Computed Substitution Series for a Nanobody Against a YlbF Family Regulator

The target is a YlbF family regulator from a Clostridiales bacterium.

Target sequence: MEIMQAAEQLGRAIKESELYRRFESAKSAYENDQTLMGYLGEYQADKKTLERAGQMEEVDTHLVDTLNERIDELYKLVTENPVYIEYVGAQEAVNRLMEEVNIKITHTITGRMPCSHGCADCASCHHEHE

Starting nanobody, with residues numbered sequentially along the chain: QVQLQESGGGLVQAGGSLRVSCAASGRTDVIYVSAWFRQAPGKEREFLAAMNILGRTKYGDSVRGRFTISRDYAKNSVDLQLDGLRPEDTAVYYCAASPGLVVSGFSSEYDYWGQGTQVTVSS

Here is the predicted structure of the unmutated complex.
Amino acid sequence: MEIMQAAEQLGRAIKESELYRRFESAKSAYENDQTLMGYLGEYQADKKTLERAGQMEEVDTHLVDTLNERIDELYKLVTENPVYIEYVGAQEAVNRLMEEVNIKITHTITGRMPCSHGCADCASCHHEHE
Amino acid sequence: QVQLQESGGGLVQAGGSLRVSCAASGRTDVIYVSAWFRQAPGKEREFLAAMNILGRTKYGDSVRGRFTISRDYAKNSVDLQLDGLRPEDTAVYYCAASPGLVVSGFSSEYDYWGQGTQVTVSS
């Protein structure tokens, strides 16, 4: 099997996986959630207003405090939103799958497993050579 | 509908610093994640950093600790501070953006791309 043909088959397997389908579903839910989109739009606008207010020679501290309170509230509304949580979680699952794929490929090529902190922290480095 | 323009590239000596900026225009209200990539001649495009509007970041392994991504909400720009530059950092630096919130190192996740700015690091 040629290298590029194998890579294409791997890509199809990933795309058809349950983990990747979960991510696609979560991404679609995110894109269509008008409440979440509203919070994100307001968050961005308030951050912009806050930065502009801080650049003025006379800083309106009441405006700054009000904006900071609303920005904090919007951050919580977004990060506690179930659609946001599922979207981030699904992405993390795909990221872990991609890491596992990389580990498998590296192990097949070299007989070794990647070490996250170096060989001193990874006893399997010596085992894989045998 | 969304246009990205990089600036701040140029010639710098090894060990020096540059700041590259990505300005967005058009429908910028739908851009929630921005990223920087680079491509040297004869090499594949390489992920450098990404940041979403909530402040979440991701860095490429080769540049961790040397490059810093930041967002200027007032200017609607995303900047990359390049410190400790080496001749190997010579490349065209590209800005990318997406309406998603997920910071990703995969170029296929980004819908909009700038034309690039040349960074050249002399020895």

Every gain, loss or neutral effect reported below is a computational estimate, as are the structures themselves; none of it has been measured.

1. The first variant combines I53V + L54I + F106I. In the starting nanobody, which is the first working design, Ile53 (CDR2) lies against target Leu40 and Gln44, Leu54 (CDR2) against target Tyr43, Tyr75 and Tyr84, and Phe106 (CDR3) against target Met98. Introducing I53V + L54I + F106I into the binder is predicted to leave its affinity for the target about unchanged, and the working design stays as it was. Val53 keeps only Gln44, Ile54 loses Tyr84 but gains a backbone hydrogen bond to Tyr43, and Ile106 moves to Asn95. Binder Tyr73 also reaches Tyr43 and Gln44 as the pose shifts. These small gains and losses plausibly offset one another.

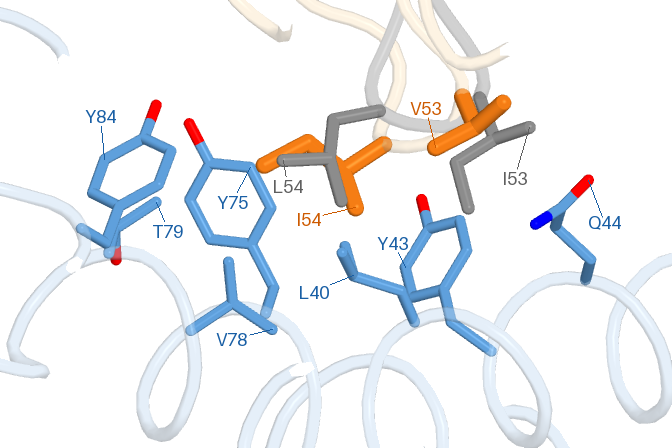
Close-up of I53V and L54I near target Leu40, Tyr43, Gln44 and Tyr75, with the old side chains in gray, the new ones in orange and the target's residues in blue. The close-ups each come from a single predicted structure, whose polar contacts are dashed; some don't hold up in repeat predictions, and the text doesn't count them.

2. The next variant carries Y32R + L54F. Tyr32, in CDR1, rests on target Leu40, and Leu54 sits among target Tyr43, Tyr75 and Tyr84. Computed Y32R + L54F vs. the working design; the predicted outcome is positive for binding, and both substitutions are carried forward. Arg32 keeps its contact with Leu40 and adds a hydrogen bond to target Tyr30. Phe54 retains Tyr43 and Tyr75 and exchanges Tyr84 for Val78. Elsewhere, Phe106 extends to target Asn95 and Glu99, and the backbone of Ile31 bonds to Gln44. A polar, charged group at 32 and an aromatic ring at 54 both appear to suit their surroundings, though the pair does not show how much each contributes.

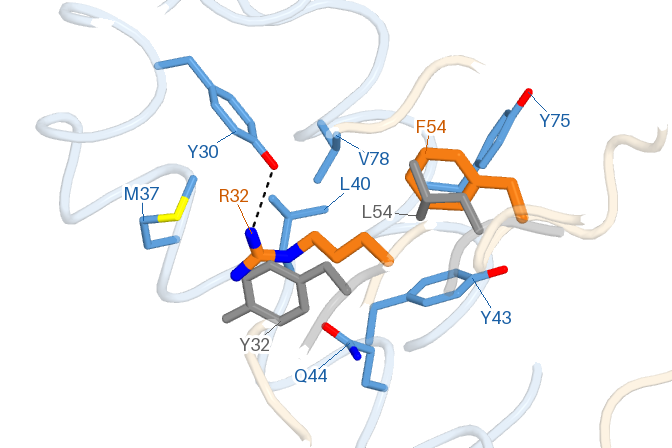
Close-up of Y32R and L54F with target Tyr30, Leu40, Tyr43, Tyr75 and Val78.

3. Three CDR3 substitutions follow: L101M + S104K + G105D. Leu101 is buried against target Tyr30, Leu40 and Tyr84, Ser104 only grazes Asn95, and Gly105 has no steady partner. The variant is set against the working design, and its predicted binding to the target is found to be inferior; it is set aside. Met101 keeps all three of its predecessor's contacts, Lys104 skims Gln91, and Asp105 remains without a partner. The losses lie nearby: Phe106 gives up Asn95 and Glu99, and Glu109 gives up a hydrogen bond to Gln91. The two new charges may disturb this part of the loop, but the variant does not separate them from L101M.

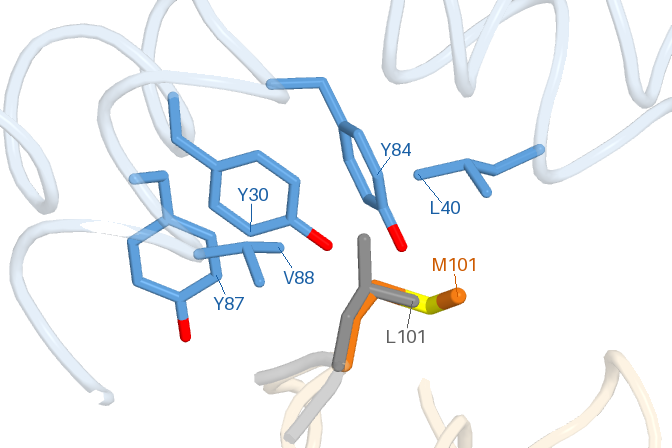
Close-up of L101M with target Tyr30, Leu40, Tyr84, Tyr87 and Val88.

4. This variant joins V102A + F106Y + E109S, all in CDR3. In the working design Val102 touches target Val88, Gln91 and Glu92, Phe106 covers Asn95, Met98 and Glu99, and Glu109 hydrogen-bonds to Gln91. According to the structural model, V102A + F106Y + E109S decreases predicted binding to the target, and the working design is kept. Ala102 reaches only Gln91. Tyr106 gains a hydrogen bond to the backbone of Asn95 but leaves Glu99, and Ser109 merely brushes Gln91. Arg56 forms a salt bridge with Glu92, while Arg32 loses its bond to Tyr30. Two shortened side chains probably leave less contact than the new polar bonds restore.

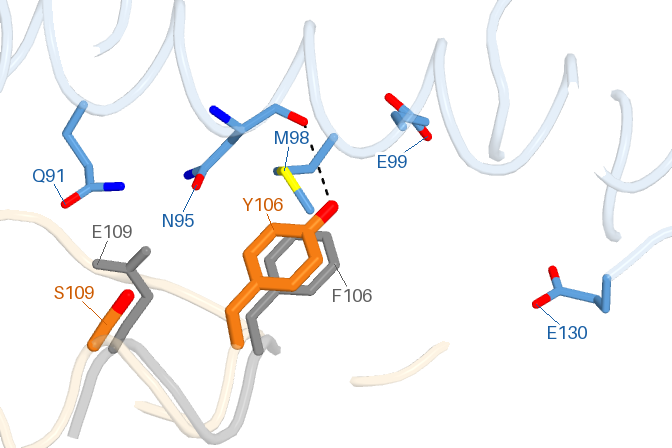
Close-up of F106Y and E109S with target Gln91, Asn95, Met98 and Glu99.

5. Here R32I is paired with G100I. Arg32 hydrogen-bonds to target Tyr30 and lies on Leu40; Gly100, in CDR3, makes slight contact with Tyr30 and Tyr87. The R32I + G100I variant, set against the working design, is predicted to be a much weaker binder of the target, and neither substitution is retained. Ile32 has only marginal contact with Tyr30, Leu40 and Gln44, and Ile100 adds little beyond a light touch on Lys27. Phe106 loses all its target contacts as the pose shifts. An aliphatic side chain cannot replace arginine's hydrogen bond, which may account for part of the loss; the share due to Ile100 is unknown.

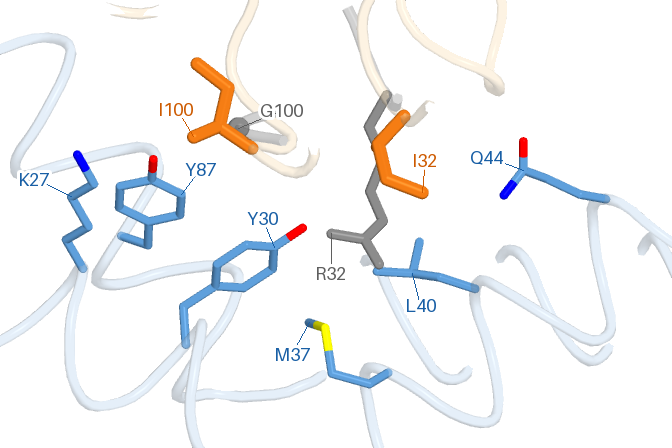
Close-up of R32I and G100I with target Lys27, Tyr30, Leu40, Gln44 and Tyr87.

6. F54W is tested alone. Phe54 sits in CDR2 against target Tyr43, Tyr75 and Val78. Introducing F54W into the binder is predicted to decrease its affinity for the target sharply, and Phe54 stays. The model does not settle on a reliable placement for this variant, so no new contacts can be described. Tryptophan is also aromatic but larger, so size is the likelier problem.

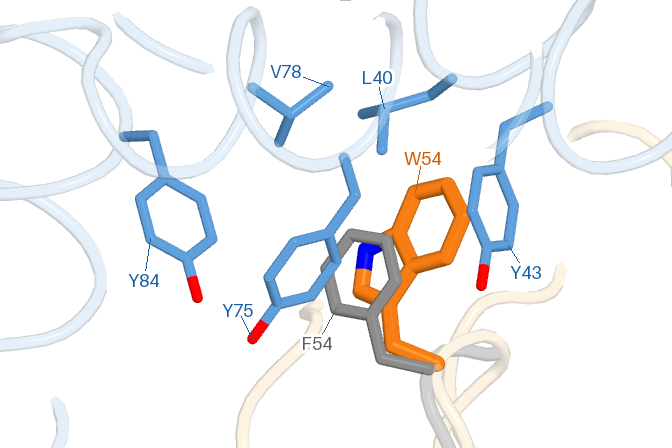
Close-up of F54W, laid onto the earlier design's pose, with target Leu40, Tyr43, Tyr75, Val78 and Tyr84.

7. Positions 32 and 100 are changed again, now as R32V + G100T. The old residues are the same: Arg32 bonded to target Tyr30 and resting on Leu40, and Gly100 just reaching Tyr30 and Tyr87. Computed R32V + G100T vs. the working design; the predicted outcome is strongly negative for binding, and the variant is dropped. Val32 retains only a faint contact with Gln44. Thr100 does engage Glu31 and Tyr87, and Leu101 gains a backbone hydrogen bond to Tyr30, yet Phe106 loses Met98 and Glu99. The new contacts evidently do not compensate, and the loss of arginine's polar contact is again a plausible factor.

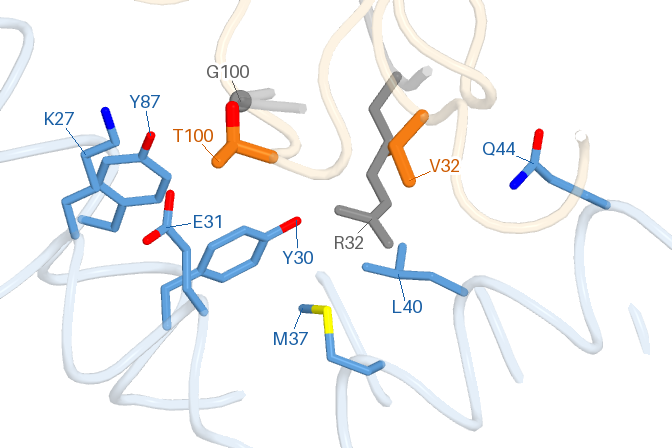
Close-up of R32V and G100T with target Tyr30, Glu31, Leu40, Gln44 and Tyr87.

8. The variant F54L + S104T restores leucine at 54 and adds a methyl group at 104. Phe54 contacts target Tyr43, Tyr75 and Val78, and Ser104 grazes Asn95. The variant is set against the working design, and its predicted binding to the target is found to be inferior, so Phe54 and Ser104 remain. Leu54 trades Val78 for Tyr84, and Thr104 finds no steady partner. Ile53 gains Leu40 and Glu109 forms a salt bridge with Lys27, but Arg32 loses its bond to Tyr30 and Phe106 leaves Asn95. Leucine's lack of an aromatic ring may matter among these tyrosines, although S104T is not isolated here.

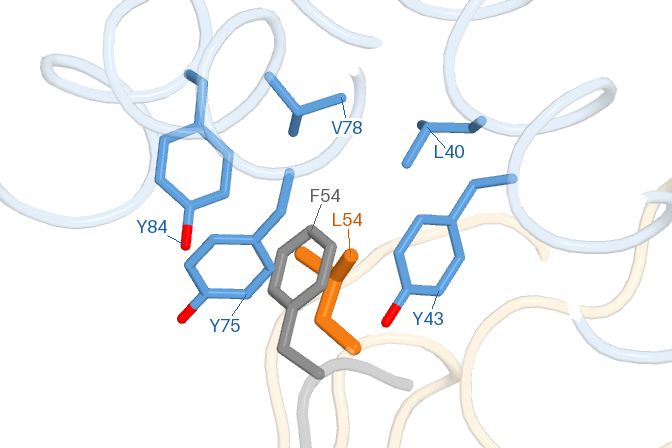
Close-up of F54L with target Leu40, Tyr43, Tyr75, Val78 and Tyr84.

9. Next comes T28D + P99D + G100L. Thr28 (CDR1) lightly touches target Gln44, Pro99 (CDR3) makes a backbone hydrogen bond to Tyr30, and Gly100 skims Tyr30 and Tyr87. According to the structural model, T28D + P99D + G100L decreases predicted binding to the target, and none of the three is adopted. Asp28 loses its contact, Asp99 no longer bonds to Tyr30 and comes near the like-charged Glu31, and Leu100 settles on Lys27. Arg32 also loses its bond to Tyr30. Repulsion between Asp99 and Glu31 is a reasonable suspect, but the three changes cannot be separated.

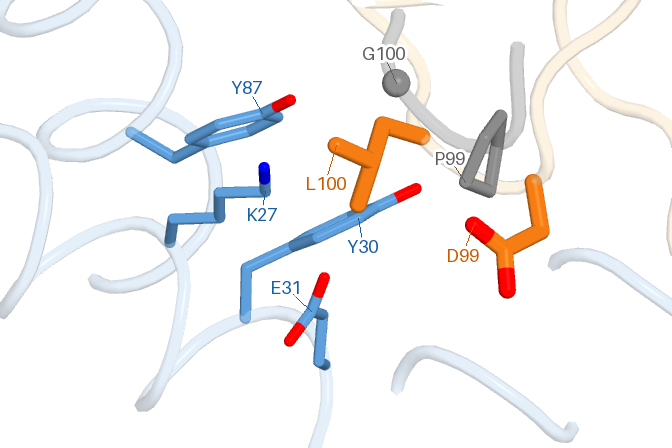
Close-up of P99D and G100L with target Lys27, Tyr30, Glu31 and Tyr87.

10. G105R is a single substitution in CDR3, where Gly105 has no steady contact with the target. The G105R variant, set against the working design, is predicted to be a roughly equivalent binder of the target, and Gly105 is kept. Arg105 comes only marginally close to target Glu99. The charges are opposite, but so slight a contact probably contributes little.

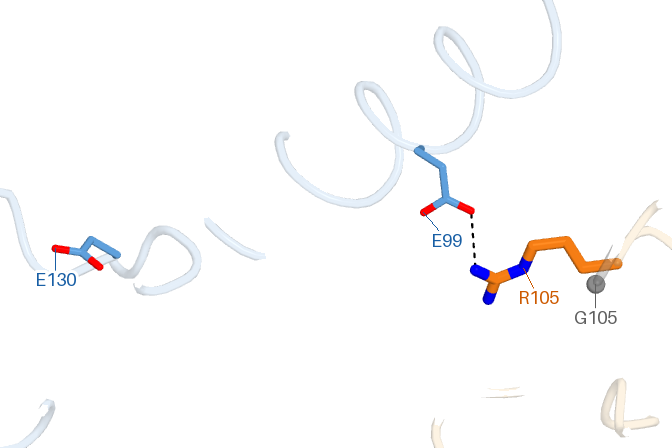
Close-up of G105R with target Glu99 and Glu130.

11. This variant carries R32L + F54L + V102G. Arg32 bonds to target Tyr30 and rests on Leu40, Phe54 contacts Tyr43, Tyr75 and Val78, and Val102 touches Val88, Gln91 and Glu92. Introducing R32L + F54L + V102G into the binder is predicted to decrease its affinity for the target, and the working design is unchanged. Leu32 keeps Leu40 but not the hydrogen bond. Leu54 spreads over Leu40, Tyr43, Tyr75, Val78 and Tyr84, whereas Gly102 only skims Tyr87 and Gln91. New salt bridges join Arg56 to Glu92 and Lys58 to Glu99, while Ile31 and Glu109 lose their hydrogen bonds to Gln44 and Gln91. The loss of side chain at 102 and of polarity at 32 may outweigh the gains.

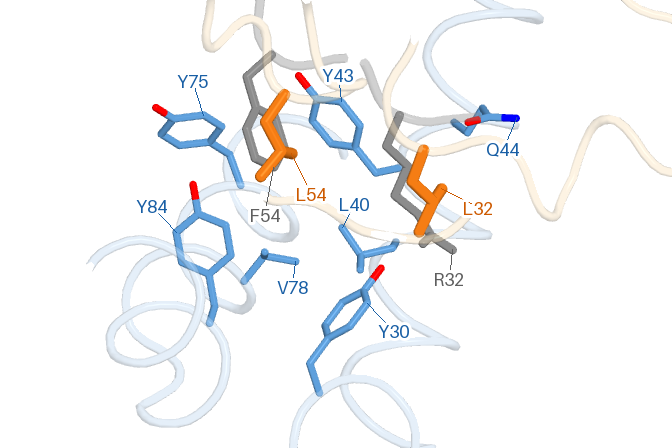
Close-up of R32L and F54L with target Tyr30, Leu40, Tyr43, Tyr75 and Tyr84.

12. I53M + F54W + G100W places three larger side chains. Ile53 lies against target Tyr43 and Gln44, Phe54 against Tyr43, Tyr75 and Val78, and Gly100 is near Tyr30 and Tyr87. Computed I53M + F54W + G100W vs. the working design; the predicted outcome is strongly negative for binding, and all three are discarded. The model again gives no dependable placement, so new contacts cannot be read. F54W alone has already shown a large predicted loss, which could explain much of this one; the effects of Met53 and Trp100 remain open.

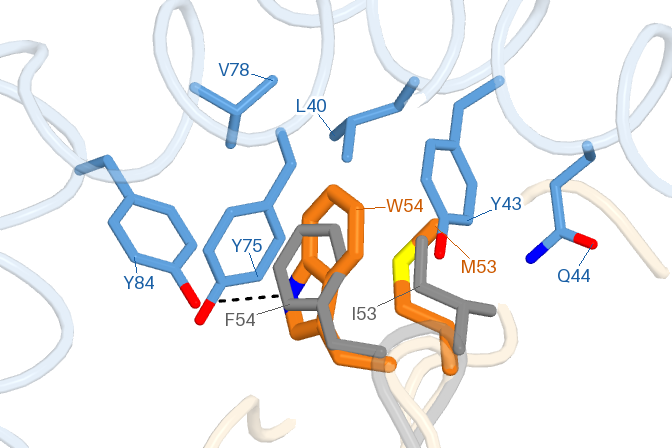
Close-up of I53M and F54W with target Leu40, Tyr43, Gln44, Tyr75 and Val78.

13. I31Y + G100R + G105K spans two loops. Ile31 (CDR1) makes a backbone hydrogen bond to target Gln44, Gly100 grazes Tyr30 and Tyr87, and Gly105 has no steady partner. The variant is set against the working design, and its predicted binding to the target is found to be far inferior; it is not carried forward. No trustworthy placement emerges, so the contacts offer no explanation. Because Arg105 alone is nearly neutral, the similarly charged Lys105 seems the less likely cause, leaving Tyr31 and Arg100 under suspicion.

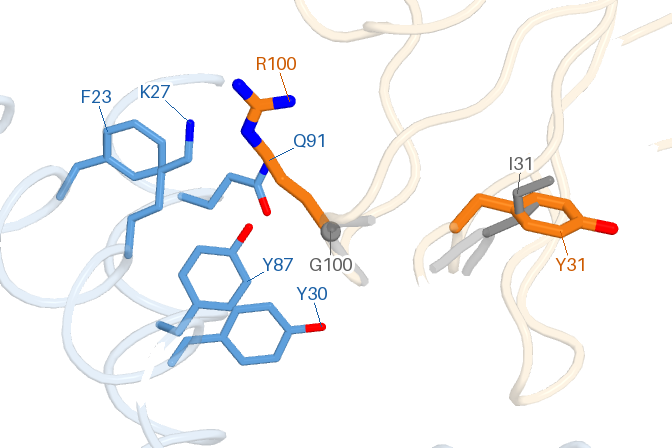
Close-up of I31Y and G100R, laid onto the earlier design's pose, with target Phe23, Lys27, Tyr30, Tyr87 and Gln91.

14. N52D is a single substitution in CDR2, at a residue that has no steady contact with the target. According to the structural model, N52D increases predicted binding to the target, and Asp52 joins the working design. The new residue touches nothing on the target either. Its neighbors change instead: Ile53 regains Leu40, and Phe54 adds Thr79 and Tyr84, while Glu109 loses its hydrogen bond to Gln91. The benefit therefore looks indirect, and the contacts do not show how the added negative charge produces it.

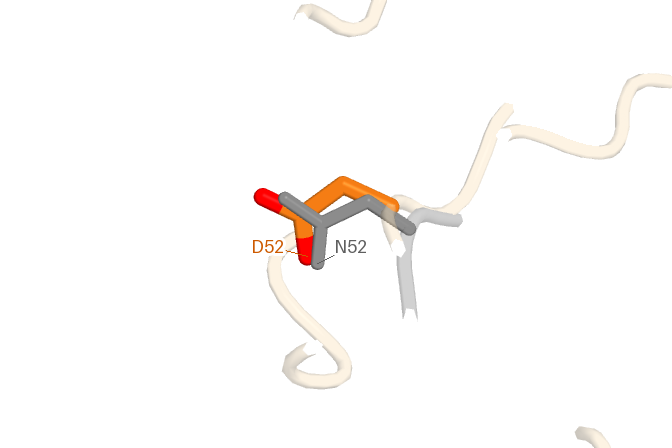
Close-up of N52D, with no target residue close enough to be drawn.

15. The variant V103P + S104T + E109F returns to CDR3. Val103 and Ser104 both graze target Asn95, and Glu109 now only brushes Gln91. The V103P + S104T + E109F variant, set against the working design, is predicted to be a stronger binder of the target, and all three substitutions are carried forward. Phe109 lies against target Tyr20, Phe23, Gln91, Val94 and Met98, Thr104 hydrogen-bonds to Asn95, and Pro103 has no steady contact. The largest visible change is at 109, where a nonpolar aromatic side chain matches a mostly nonpolar patch. It is probably important, but the variant does not isolate it.

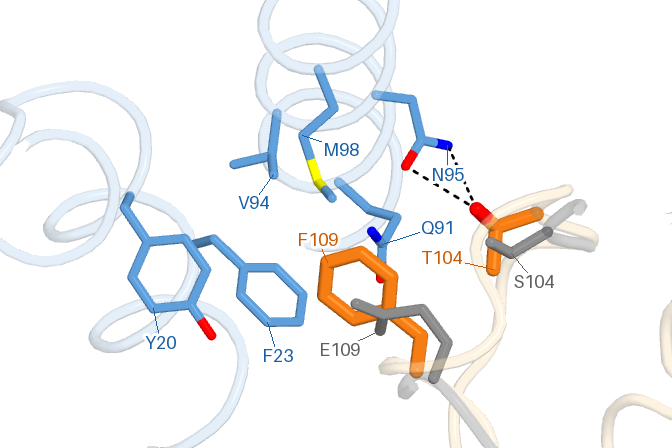
Close-up of S104T and E109F with target Tyr20, Phe23, Val94, Asn95 and Met98.

16. F54L + F109Q alters both phenylalanines gained so far. Phe54 now contacts target Tyr43, Tyr75, Val78, Thr79 and Tyr84, and Phe109 covers Tyr20, Phe23, Gln91, Val94 and Met98. Introducing F54L + F109Q into the binder is predicted to decrease its affinity for the target, and both phenylalanines stay. Leu54 keeps only Tyr43 and Tyr75, with a backbone hydrogen bond to Tyr43, and Gln109 just grazes Asn95 and Met98. Leu101 and Val102 gain backbone hydrogen bonds to Gln91, but Arg32 loses Leu40 and Gln44. Giving up two aromatic contacts is the likely cause, without a way to divide it between them.

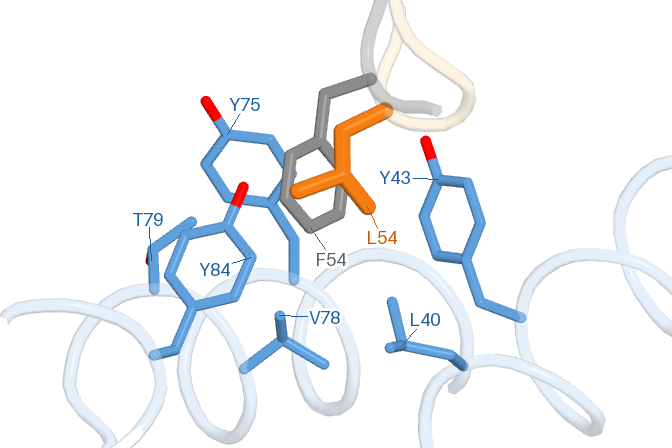
Close-up of F54L with target Tyr43, Tyr75, Val78, Thr79 and Tyr84.

17. V102W is made alone. Val102, in CDR3, touches target Tyr87, Val88 and Gln91. Computed V102W vs. the working design; the predicted outcome is strongly negative for binding, and Val102 is retained. Trp102 holds Val88 and meets Glu92 but leaves Tyr87 and Gln91. Arg56 also loses a hydrogen bond to Tyr75, and Phe109 loses Gln91. The side chain is probably too bulky for this site.

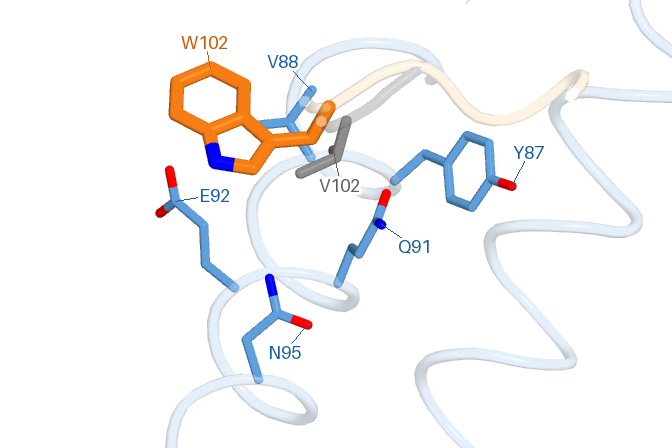
Close-up of V102W with target Tyr87, Val88, Gln91 and Glu92.

18. R32F + L101I + F109E touches three contact positions. Arg32 hydrogen-bonds to target Tyr30 and Gln44 and rests on Leu40, Leu101 lies against Tyr30, Leu40, Tyr84 and Tyr87, and Phe109 fills the patch around Phe23 and Met98. The variant is set against the working design, and its predicted binding to the target is found to be far inferior, so it is rejected. Phe32 keeps Leu40 but neither hydrogen bond, and Ile101 preserves every contact of leucine. Glu109 exchanges the whole nonpolar patch for a salt bridge with Lys27, and Thr104 loses its bond to Asn95. The changes at 32 and 109 look more costly than the one at 101, though this is inferred from contacts alone.

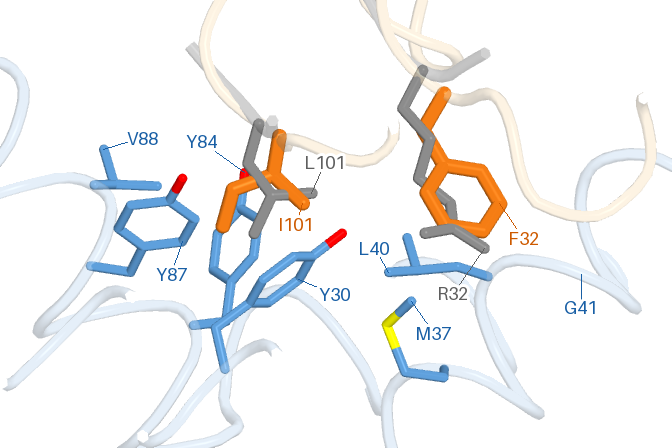
Close-up of R32F and L101I with target Tyr30, Leu40, Tyr84 and Tyr87.

The best design overall is the one reached with V103P + S104T + E109F. Relative to the starting nanobody it carries Y32R + N52D + L54F + V103P + S104T + E109F, and it is predicted to bind far better.

Sequence of the best design: QVQLQESGGGLVQAGGSLRVSCAASGRTDVIRVSAWFRQAPGKEREFLAAMDIFGRTKYGDSVRGRFTISRDYAKNSVDLQLDGLRPEDTAVYYCAASPGLVPTGFSSFYDYWGQGTQVTVSS

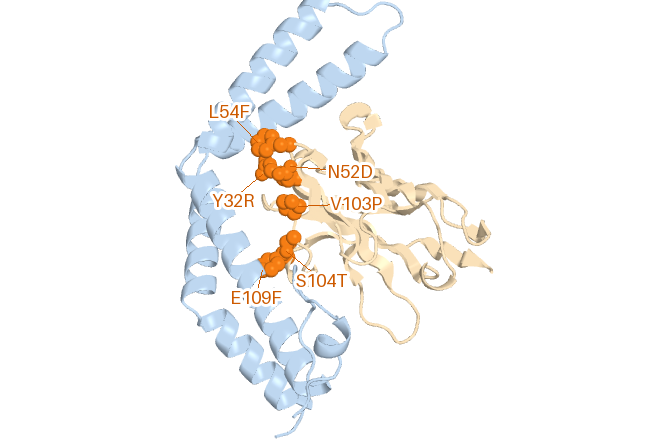
The whole final complex, with the target in pale blue, the binder in pale orange and the side chains that differ from the start as orange spheres.

What this target wants from a binder, as far as the predictions show, is a set of well-fitted nonpolar side chains supported by a few polar contacts. At position 54 they favor phenylalanine, set among target Tyr43, Tyr75, Val78, Thr79 and Tyr84. Tryptophan there is strongly disfavored on its own, and leucine appears only in weaker combinations once phenylalanine is in place. At 109 they favor phenylalanine against Tyr20, Phe23, Val94 and Met98; glutamine and glutamate in its place both accompany losses, always alongside other changes.

Position 32 favors arginine, which can bond to Tyr30 and Gln44 while resting on Leu40. Isoleucine, valine, leucine and phenylalanine all occur in weaker variants, though never alone. Position 102 favors a side chain of valine's size: tryptophan alone is predicted to be very harmful, and alanine and glycine appear only in losing combinations. Leucine at 101 and phenylalanine at 106 supply further nonpolar contact and are best left in place, although no variant tests either by itself.

Glycine at 100 also deserves caution, since every replacement tried there belongs to a weaker variant, but none isolates it. Position 105 tolerates arginine without clear benefit. Aspartate at 52 is favored despite touching nothing, a reminder that a useful substitution need not meet the target directly. Threonine at 104 can bond to Asn95, yet it appears in both a weaker and a stronger combination, so its own value is uncertain. Overall, the predictions advise against oversized side chains at 54 and 102, against giving up the polar contacts at 32, and against replacing the aromatic ring at 109 with a polar or charged group.